# Shaping a minibinder against ferrous iron transport protein A

The surface this binder covers on ferrous iron transport protein A, from Anaerolineae, centers on the exposed edge of a β-strand. On one side, a helix offers greasy side chains and an arginine. On the other, neighboring strands and a loop mix hydrophobic and polar groups.

The target sequence, which may be one domain of the protein: MTSKTIAQNGPSLGSVRSGESVQIRRMAGGHQFLSRLASLGFTPGVQLKVLQNYGHGPIIVRLRDTRVALGRGEAEKILVEKVTEA

The starting design, a 94-residue minibinder: DNDFKFTIRLRVIDKDNKVYEIEIEKRIKDIDDDDDDDIIKLINKILKIIKDIIKKIKKLLGGKIKKVSVVAEAQDGNFVIFFDDPDFILKLLQ

Computed backbone of the complex, before any changes:
């Protein structure tokens, strides 16, 4: 209840609907997890388009020319904001 | 002849901290890698393959798995599947 909720300053990737674009605000997690995300191109300011989010199961996003499937646990650790300027 | 190659790499750590690394190379025909819908369908098929592999590993190790990490990557960088948290995979196996 109190662990990661203090870092919440907006929605996570897990709440973004299919077809919507967001940009990464920040990511929470351990060093190994964050290092892997960075190697895939997940860094603050990067734009993602959610290709598939059914509210359950994996979330599939587009990051530049790559499509990335993440579990919901991983997606909840990625804080995002809506893209208002394309 | 649009041969689309990808690898599935699993890293399994058992209760004795022994590390097993499994790499599988697969090839699938008739994928339009510019079509997001085709890539989504492929990703979902690969997730089913990953689930089946993890079931087999769990049986072989007598259920004594401490952690499973999964990366599946297209040869040309068209997709990545990344699970570092086993909760999702375990839910699929239940």
């Amino acid at each position: 209840m109190t662990s990661k909720t203090i870092a919440q300053n907006g929605p996570s990737l897990g709440s973004v609907r299919s077809g919507e674009s967001v940009q990464i605000r920040r990511m929470a997690g351990g060093h190994q997890f964050l290092s892997r995300l960075a190697s895939l191109g997940f860094t603050p300011g990067v734009q993602l388009k959610v290709l598939q989010n059914y509210g359950h199961g994996p979330i599939i996003v587009r990051l530049r020319d790559t499509r990335v499937a993440l579990g919901r646990g991983e997606a909840e650790k990625i804080l995002v904001e809506k893209v208002t300027e394309a | 002849d649009n041969d689309f190659k990808f690898t599935i790499r699993l890293r399994v750590i058992d209760k004795d901290n022994k590390v097993y690394e499994i790499e599988i190379e697969k090839r699938i025909k008739d994928i339009d890698d510019d079509d997001d819908d085709d890539i989504i369908k492929l990703i979902n098929k690969i997730l089913k393959i990953i689930k089946d592999i993890i079931k087999k590993i769990k049986k072989l190790l007598g259920g004594k798995i401490k952690k499973v990490s999964v990366v599946a990557e297209a040869q040309d960088g068209n997709f990545v599947i990344f699970f570092d948290d086993p909760d999702f995979i375990l839910k699929l196996l239940q």

All structures and binding effects described here come from a structure prediction model, not from laboratory experiments.

At the start, the binder's fourth strand pairs with the target's edge, with binder N78, V80 and F82 making backbone hydrogen bonds to target R67 and A69. The binder's first helix lies over target L51, I60 and P58, and its second helix meets the target loop at G57 and P58. Each trial applies replacements chosen by a script to the best design so far.

## Trial 1: V80P+P86G

The V80P+P86G variant is predicted to bind far worse than the starting design. In the fourth strand, binder V80 makes backbone hydrogen bonds with target R67 and A69. Proline, which has no backbone NH, loses them. Binder position 86, in the second helix, has no stable contact either way, so broken strand pairing is the likelier cause.

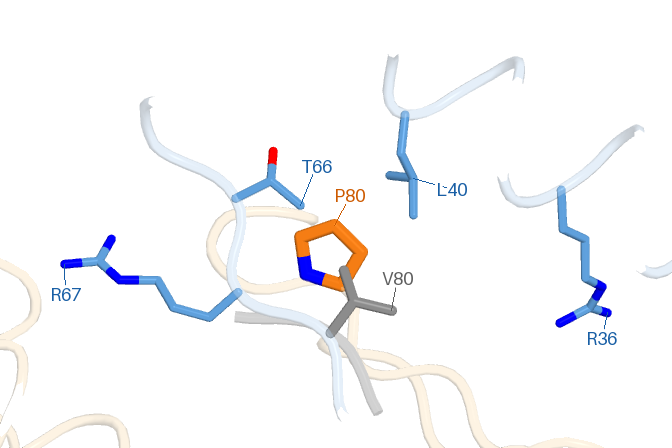
V80P near target R36, L40, T66 and R67, with the old side chain gray, the new one orange and target residues blue. Here and below, any dashes link polar atoms that lie close in one sampled model; the text counts only contacts that most of the models share.

## Trial 2: D34A+D85Y

When you put D34A+D85Y into the binder, predicted affinity holds. Both are loop positions. Binder residue 34 only grazes target R67 before and after, while Y85 gives up the aspartate's backbone hydrogen bond to target E74. Neither aspartate seems essential, but without a gain the replacements are dropped.

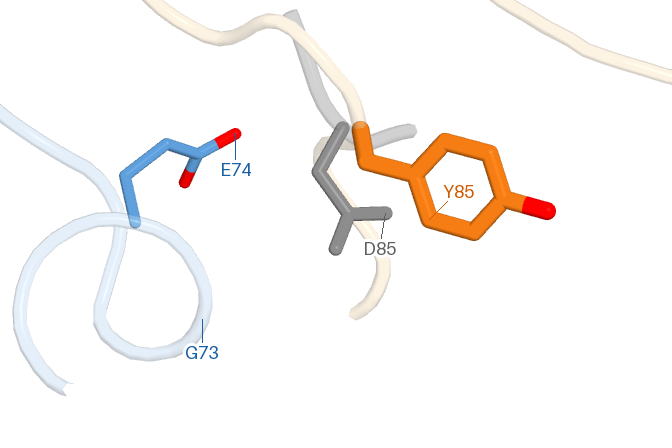
D85Y beside target G73 and E74.

## Trial 3: F83N+F88L

Compared with the best design so far, F83N+F88L is predicted to bind worse. Binder F83, in the fourth strand, rests on target P58, L70 and G71, while binder F88, in the second helix, covers target G57 and P58. The smaller replacements hardly reach this patch. Lost hydrophobic packing probably explains the decline, though the two effects cannot be separated.

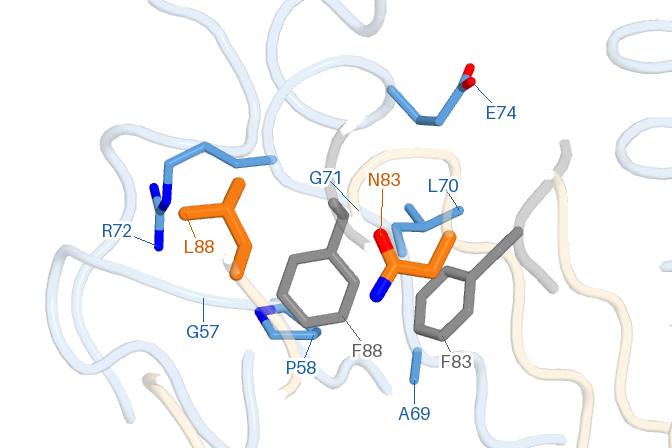
F83N+F88L around target G57, P58, L70 and G71.

## Trial 4: I40V

The I40V variant binds better in the model and becomes the best design so far. In the first helix, valine keeps the isoleucine's contacts with target L51 and I60 and adds target Q52, although binder D33 loses a hydrogen bond to target R67. Trimming one carbon may let the helix settle more comfortably.

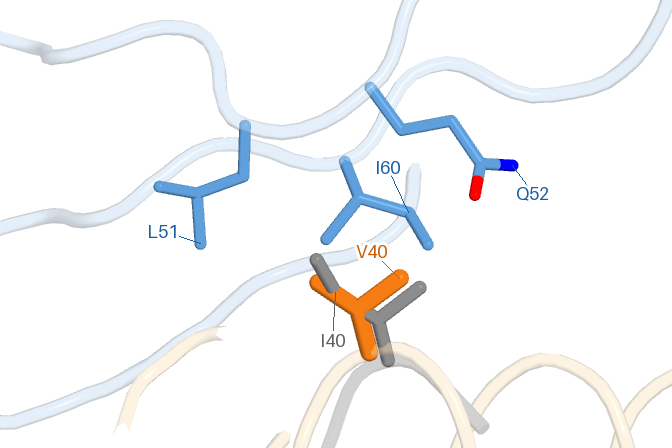
I40V against target L51, Q52 and I60.

## Trial 5: F79L+F83Y

With F79L+F83Y in the fourth strand, predicted affinity falls sharply. Binder F79 lies against target R67, whereas leucine only brushes it, perhaps giving up a favorable pairing of aromatic ring and arginine. Binder Y83 still meets target P58, L70 and G71, but its hydroxyl could be costly to bury. Either replacement may be responsible.

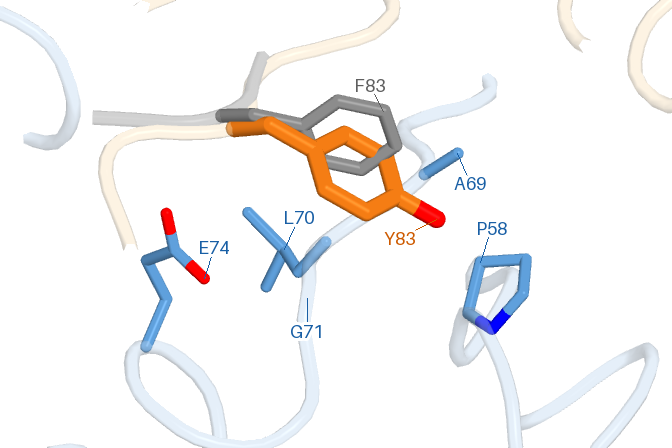
F83Y among target P58, L70, G71 and E74.

## Trial 6: E73T+F82E

Set against the best design so far, E73T+F82E has weaker computed binding. Binder F82 nestles among target F33, R36, L37, L40 and L70. Glutamate keeps the strand pairing and forms a salt bridge with target R36, but abandons the hydrophobic residues. In the third strand, binder T73 loses the original salt bridge to that arginine. Both losses plausibly contribute.

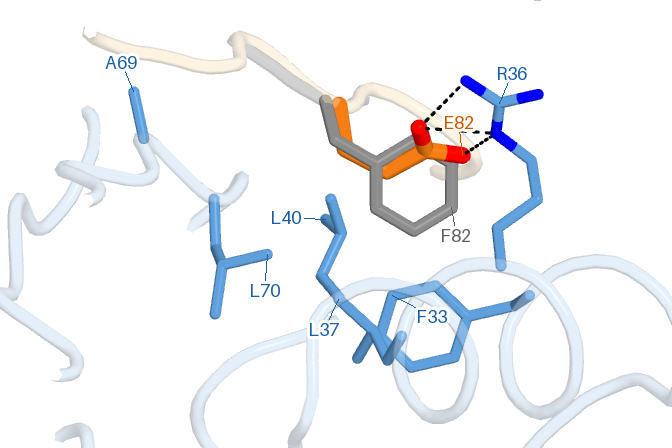
F82E facing target F33, R36, L37, L40 and L70.

## Trial 7: N44K

The N44K variant is expected to bind worse. At this first-helix position, both asparagine and lysine hydrogen-bond to target Q52, but with lysine, binder V40 loses touch with that glutamine. The longer, charged side chain may disturb the local fit.

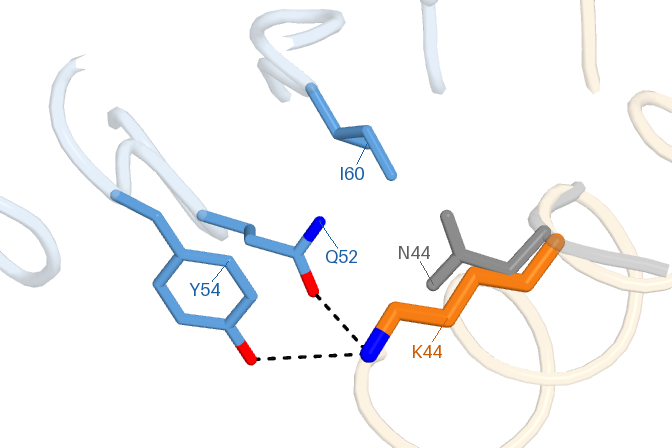
N44K near target Q52, Y54 and I60.

## Trial 8: D36E+G77T

When you introduce D36E+G77T, modelled affinity falls. In the first helix, binder E36 retains the aspartate's salt bridges to target R62 and R67. In the loop before the fourth strand, threonine loses the glycine's faint contact with target D65 and T66. Binder V40 and F82 also part from target Q52 and L70, respectively, suggesting that the added bulk shifts the binder.

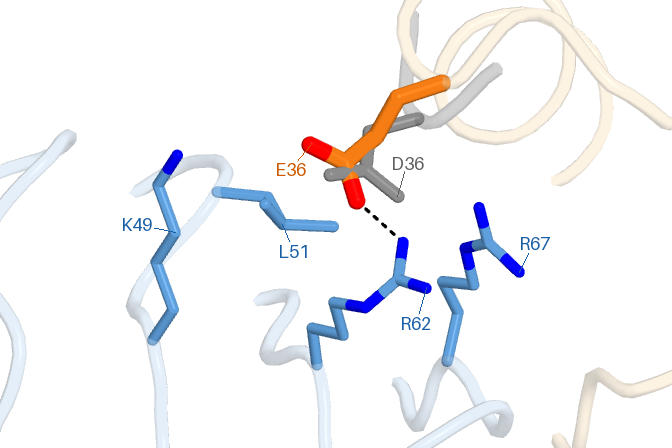
D36E beside target L51, R62 and R67.

## Trial 9: D32K+V80P

Weighed against the best design so far, D32K+V80P is predicted to bind far worse. Binder loop position 32 has no lasting contact in either form. Proline again removes the backbone bonds to target R67 and A69, and binder N78 loses its pairing with target R67 too. Damage to the shared sheet is again the likely explanation.

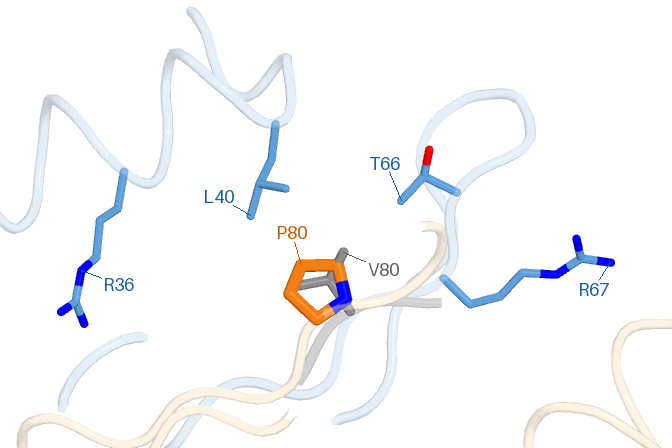
V80P alongside target R36, L40, T66 and R67.

## Trial 10: D84Q

The D84Q variant is predicted to bind about equally well, and is not kept. This binder loop residue retains its backbone hydrogen bond to target E74, and glutamine adds contact with target F33. The extra contact apparently brings little net benefit.

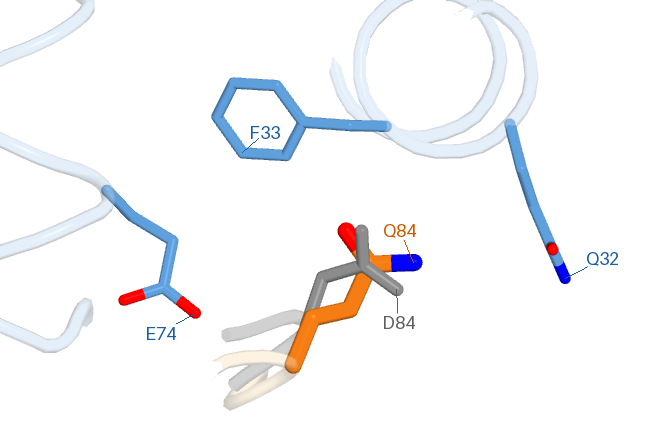
D84Q near target Q32, F33 and E74.

## Trial 11: V80Y

Put V80Y into the binder and computed affinity holds, so valine stays. Unlike proline, tyrosine preserves the backbone pairing. It still touches target L40, reaches target V68 and hydrogen-bonds to target R36. Meanwhile, binder F82 loses target L40 and binder V40 loses target Q52, so gains and losses may cancel.

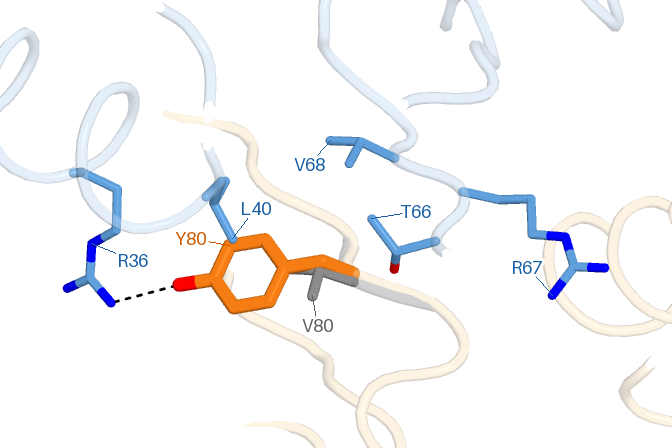
V80Y among target R36, L40 and V68.

## Trial 12: F79I+V80P

Next to the best design so far, F79I+V80P has poorer predicted binding. Isoleucine only skims target R67, where the phenylalanine lay firmly, and proline once more breaks the backbone pairing. Farther along the strand, binder F82 and F83 shed some packing. Both replacements could be loosening the strand's hold.

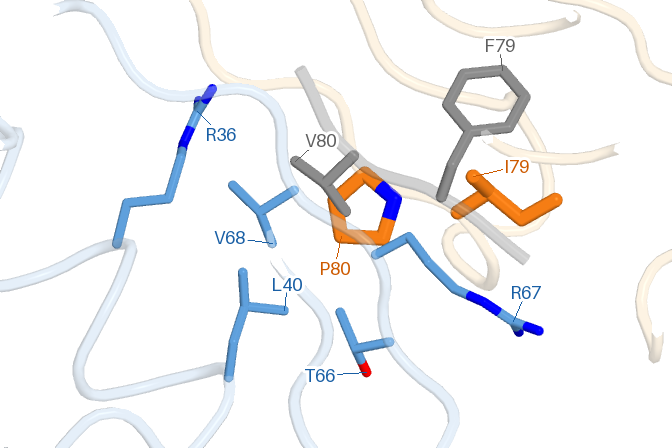
F79I+V80P opposite target L40, T66, R67 and V68.

## Trial 13: D35N+V71F

The D35N+V71F variant is predicted to bind better, and both replacements join I40V in the best design so far. In the third strand, binder V71 only grazes target R36, whereas phenylalanine lies against target R36 and L40. Binder loop residue 35 stays at the fringe of target R67. Fuller coverage of the target helix is the likelier benefit, though neither replacement is tested alone.

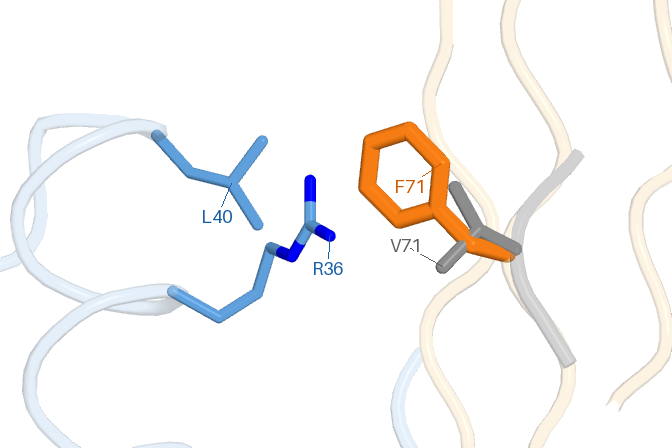
V71F against target R36 and L40.

## Trial 14: F83H

When F83H goes into the binder, expected affinity falls. Histidine hydrogen-bonds to target E74 but leaves target P58, L70 and G71, and binder F88 loses contact with target G57. The new polar bond apparently cannot repay the lost packing.

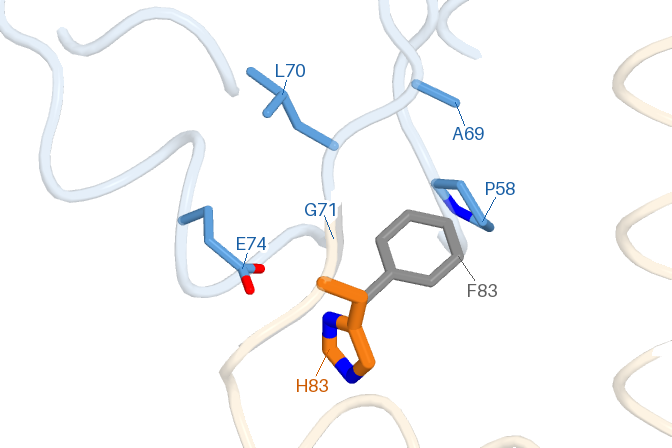
F83H near target P58, L70, G71 and E74.

## Trial 15: N78Y+D84V

Compared with the best design so far, N78Y+D84V binds worse in the model. Both binder loop positions keep their backbone bonds, Y78 to target R67 and V84 to target E74. Valine also leans on that glutamate, while binder D85 slips off target G73. These modest changes do not clearly explain the result.

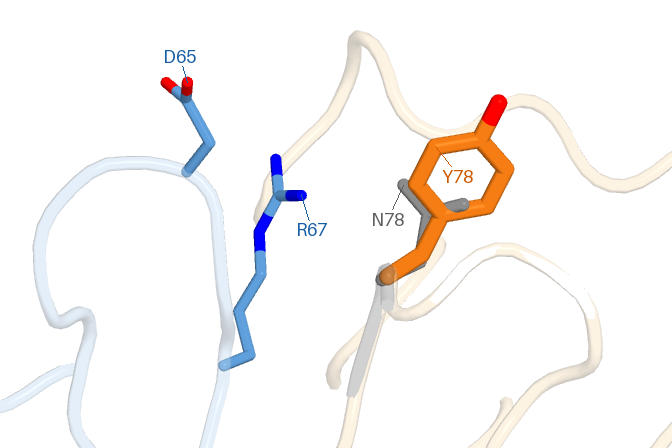
N78Y beside target D65 and R67.

## Trial 16: N44K+F82V

The N44K+F82V variant is predicted to bind far worse. Binder K44 keeps the hydrogen bond to target Q52. Binder V82 retains its backbone pairing and contact with target R36, but cannot reach target F33, L37, L40 or L70. N44K alone causes a smaller decline in an earlier design, so emptying this hydrophobic pocket probably adds to the harm.

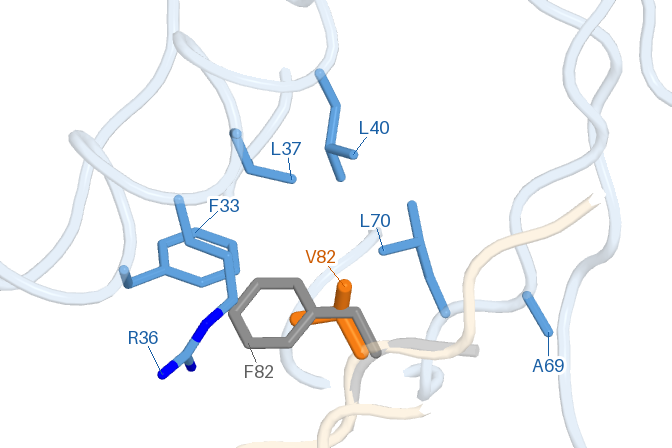
F82V facing target F33, R36, L37, L40 and L70.

## Trial 17: D84E

With D84E in the binder, predicted affinity is about unchanged, and aspartate stays. The longer acid keeps the loop's backbone hydrogen bond to target E74. Together with D84Q, this suggests some freedom among polar side chains here.

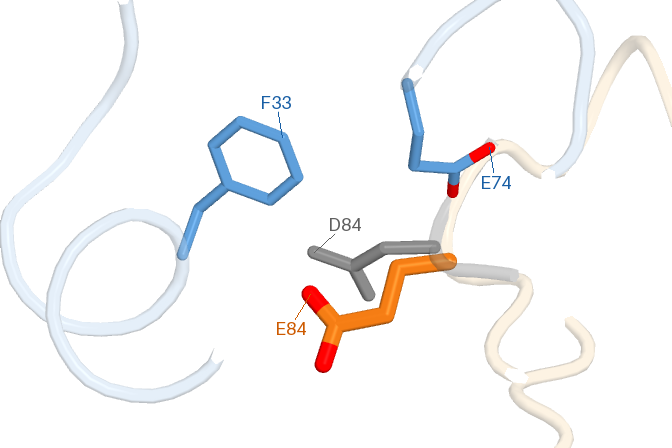
D84E near target F33 and E74.

## Trial 18: L47I+V80K

Judged against the best design so far, L47I+V80K has better predicted binding, and both replacements are kept. In the first helix, isoleucine rests on target P58 as leucine does. Binder K80 preserves the strand pairing and contact with target L40 and adds target V68, probably through its long hydrocarbon stem. Nearby, binder N78 gains backbone hydrogen bonds to target T66 and R67, as does binder F79 to target T66. The new contacts cluster around the lysine, but L47I may also contribute.

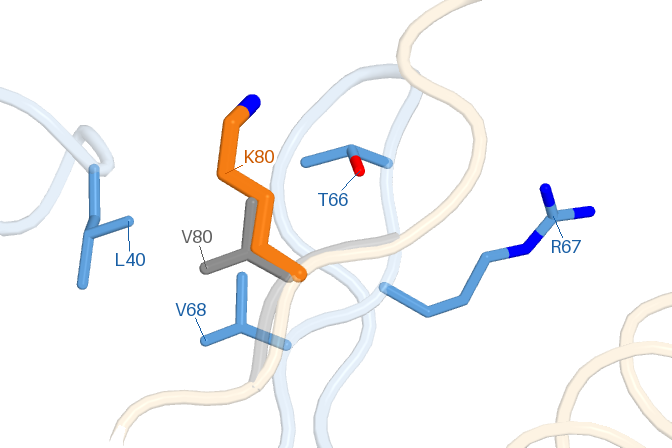
V80K alongside target L40, T66, R67 and V68.

## The final design: D35N+I40V+L47I+V71F+V80K

The best design overall is predicted to bind far better than the start, and its interface is modelled with confidence.

Its sequence: DNDFKFTIRLRVIDKDNKVYEIEIEKRIKDIDDDNDDDIVKLINKIIKIIKDIIKKIKKLLGGKIKKVSVFAEAQDGNFKIFFDDPDFILKLLQ

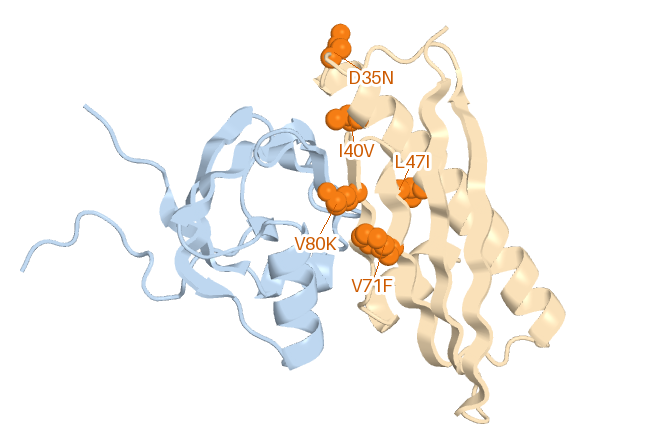
The final complex, with the target pale blue, the binder pale orange and the side chains that differ from the start as orange spheres.

## What this target wants from a binder

The predictions favor an unbroken strand pairing between binder positions 78, 80 and 82 and target R67 and A69. Position 80 accepts valine, tyrosine or lysine, with lysine in the best design, while every variant carrying proline there fares worse.

Around that strand, they favor phenylalanines: binder F82 in the pocket of target F33, L37, L40 and L70, binder F83 and F88 around target P58, binder F79 against target R67, and binder F71 over target L40. Only position 83 is tested alone, so the others rest on paired replacements. Variants with smaller or more polar residues at 79, 82, 83 or 88 all lose predicted affinity, even when they gain a hydrogen bond or salt bridge.

In the first helix, the favored design has a compact valine at 40 against target L51, Q52 and I60, asparagine rather than lysine at 44, and an aliphatic side chain at 47. It also keeps aspartate at 36, paired with target R62 and R67. Binder loop positions 34, 84 and 85 look more forgiving, although the variant with valine at 84 fares worse. Above all, the predictions argue against interrupting the paired strand or stripping away the aromatic packing beside it.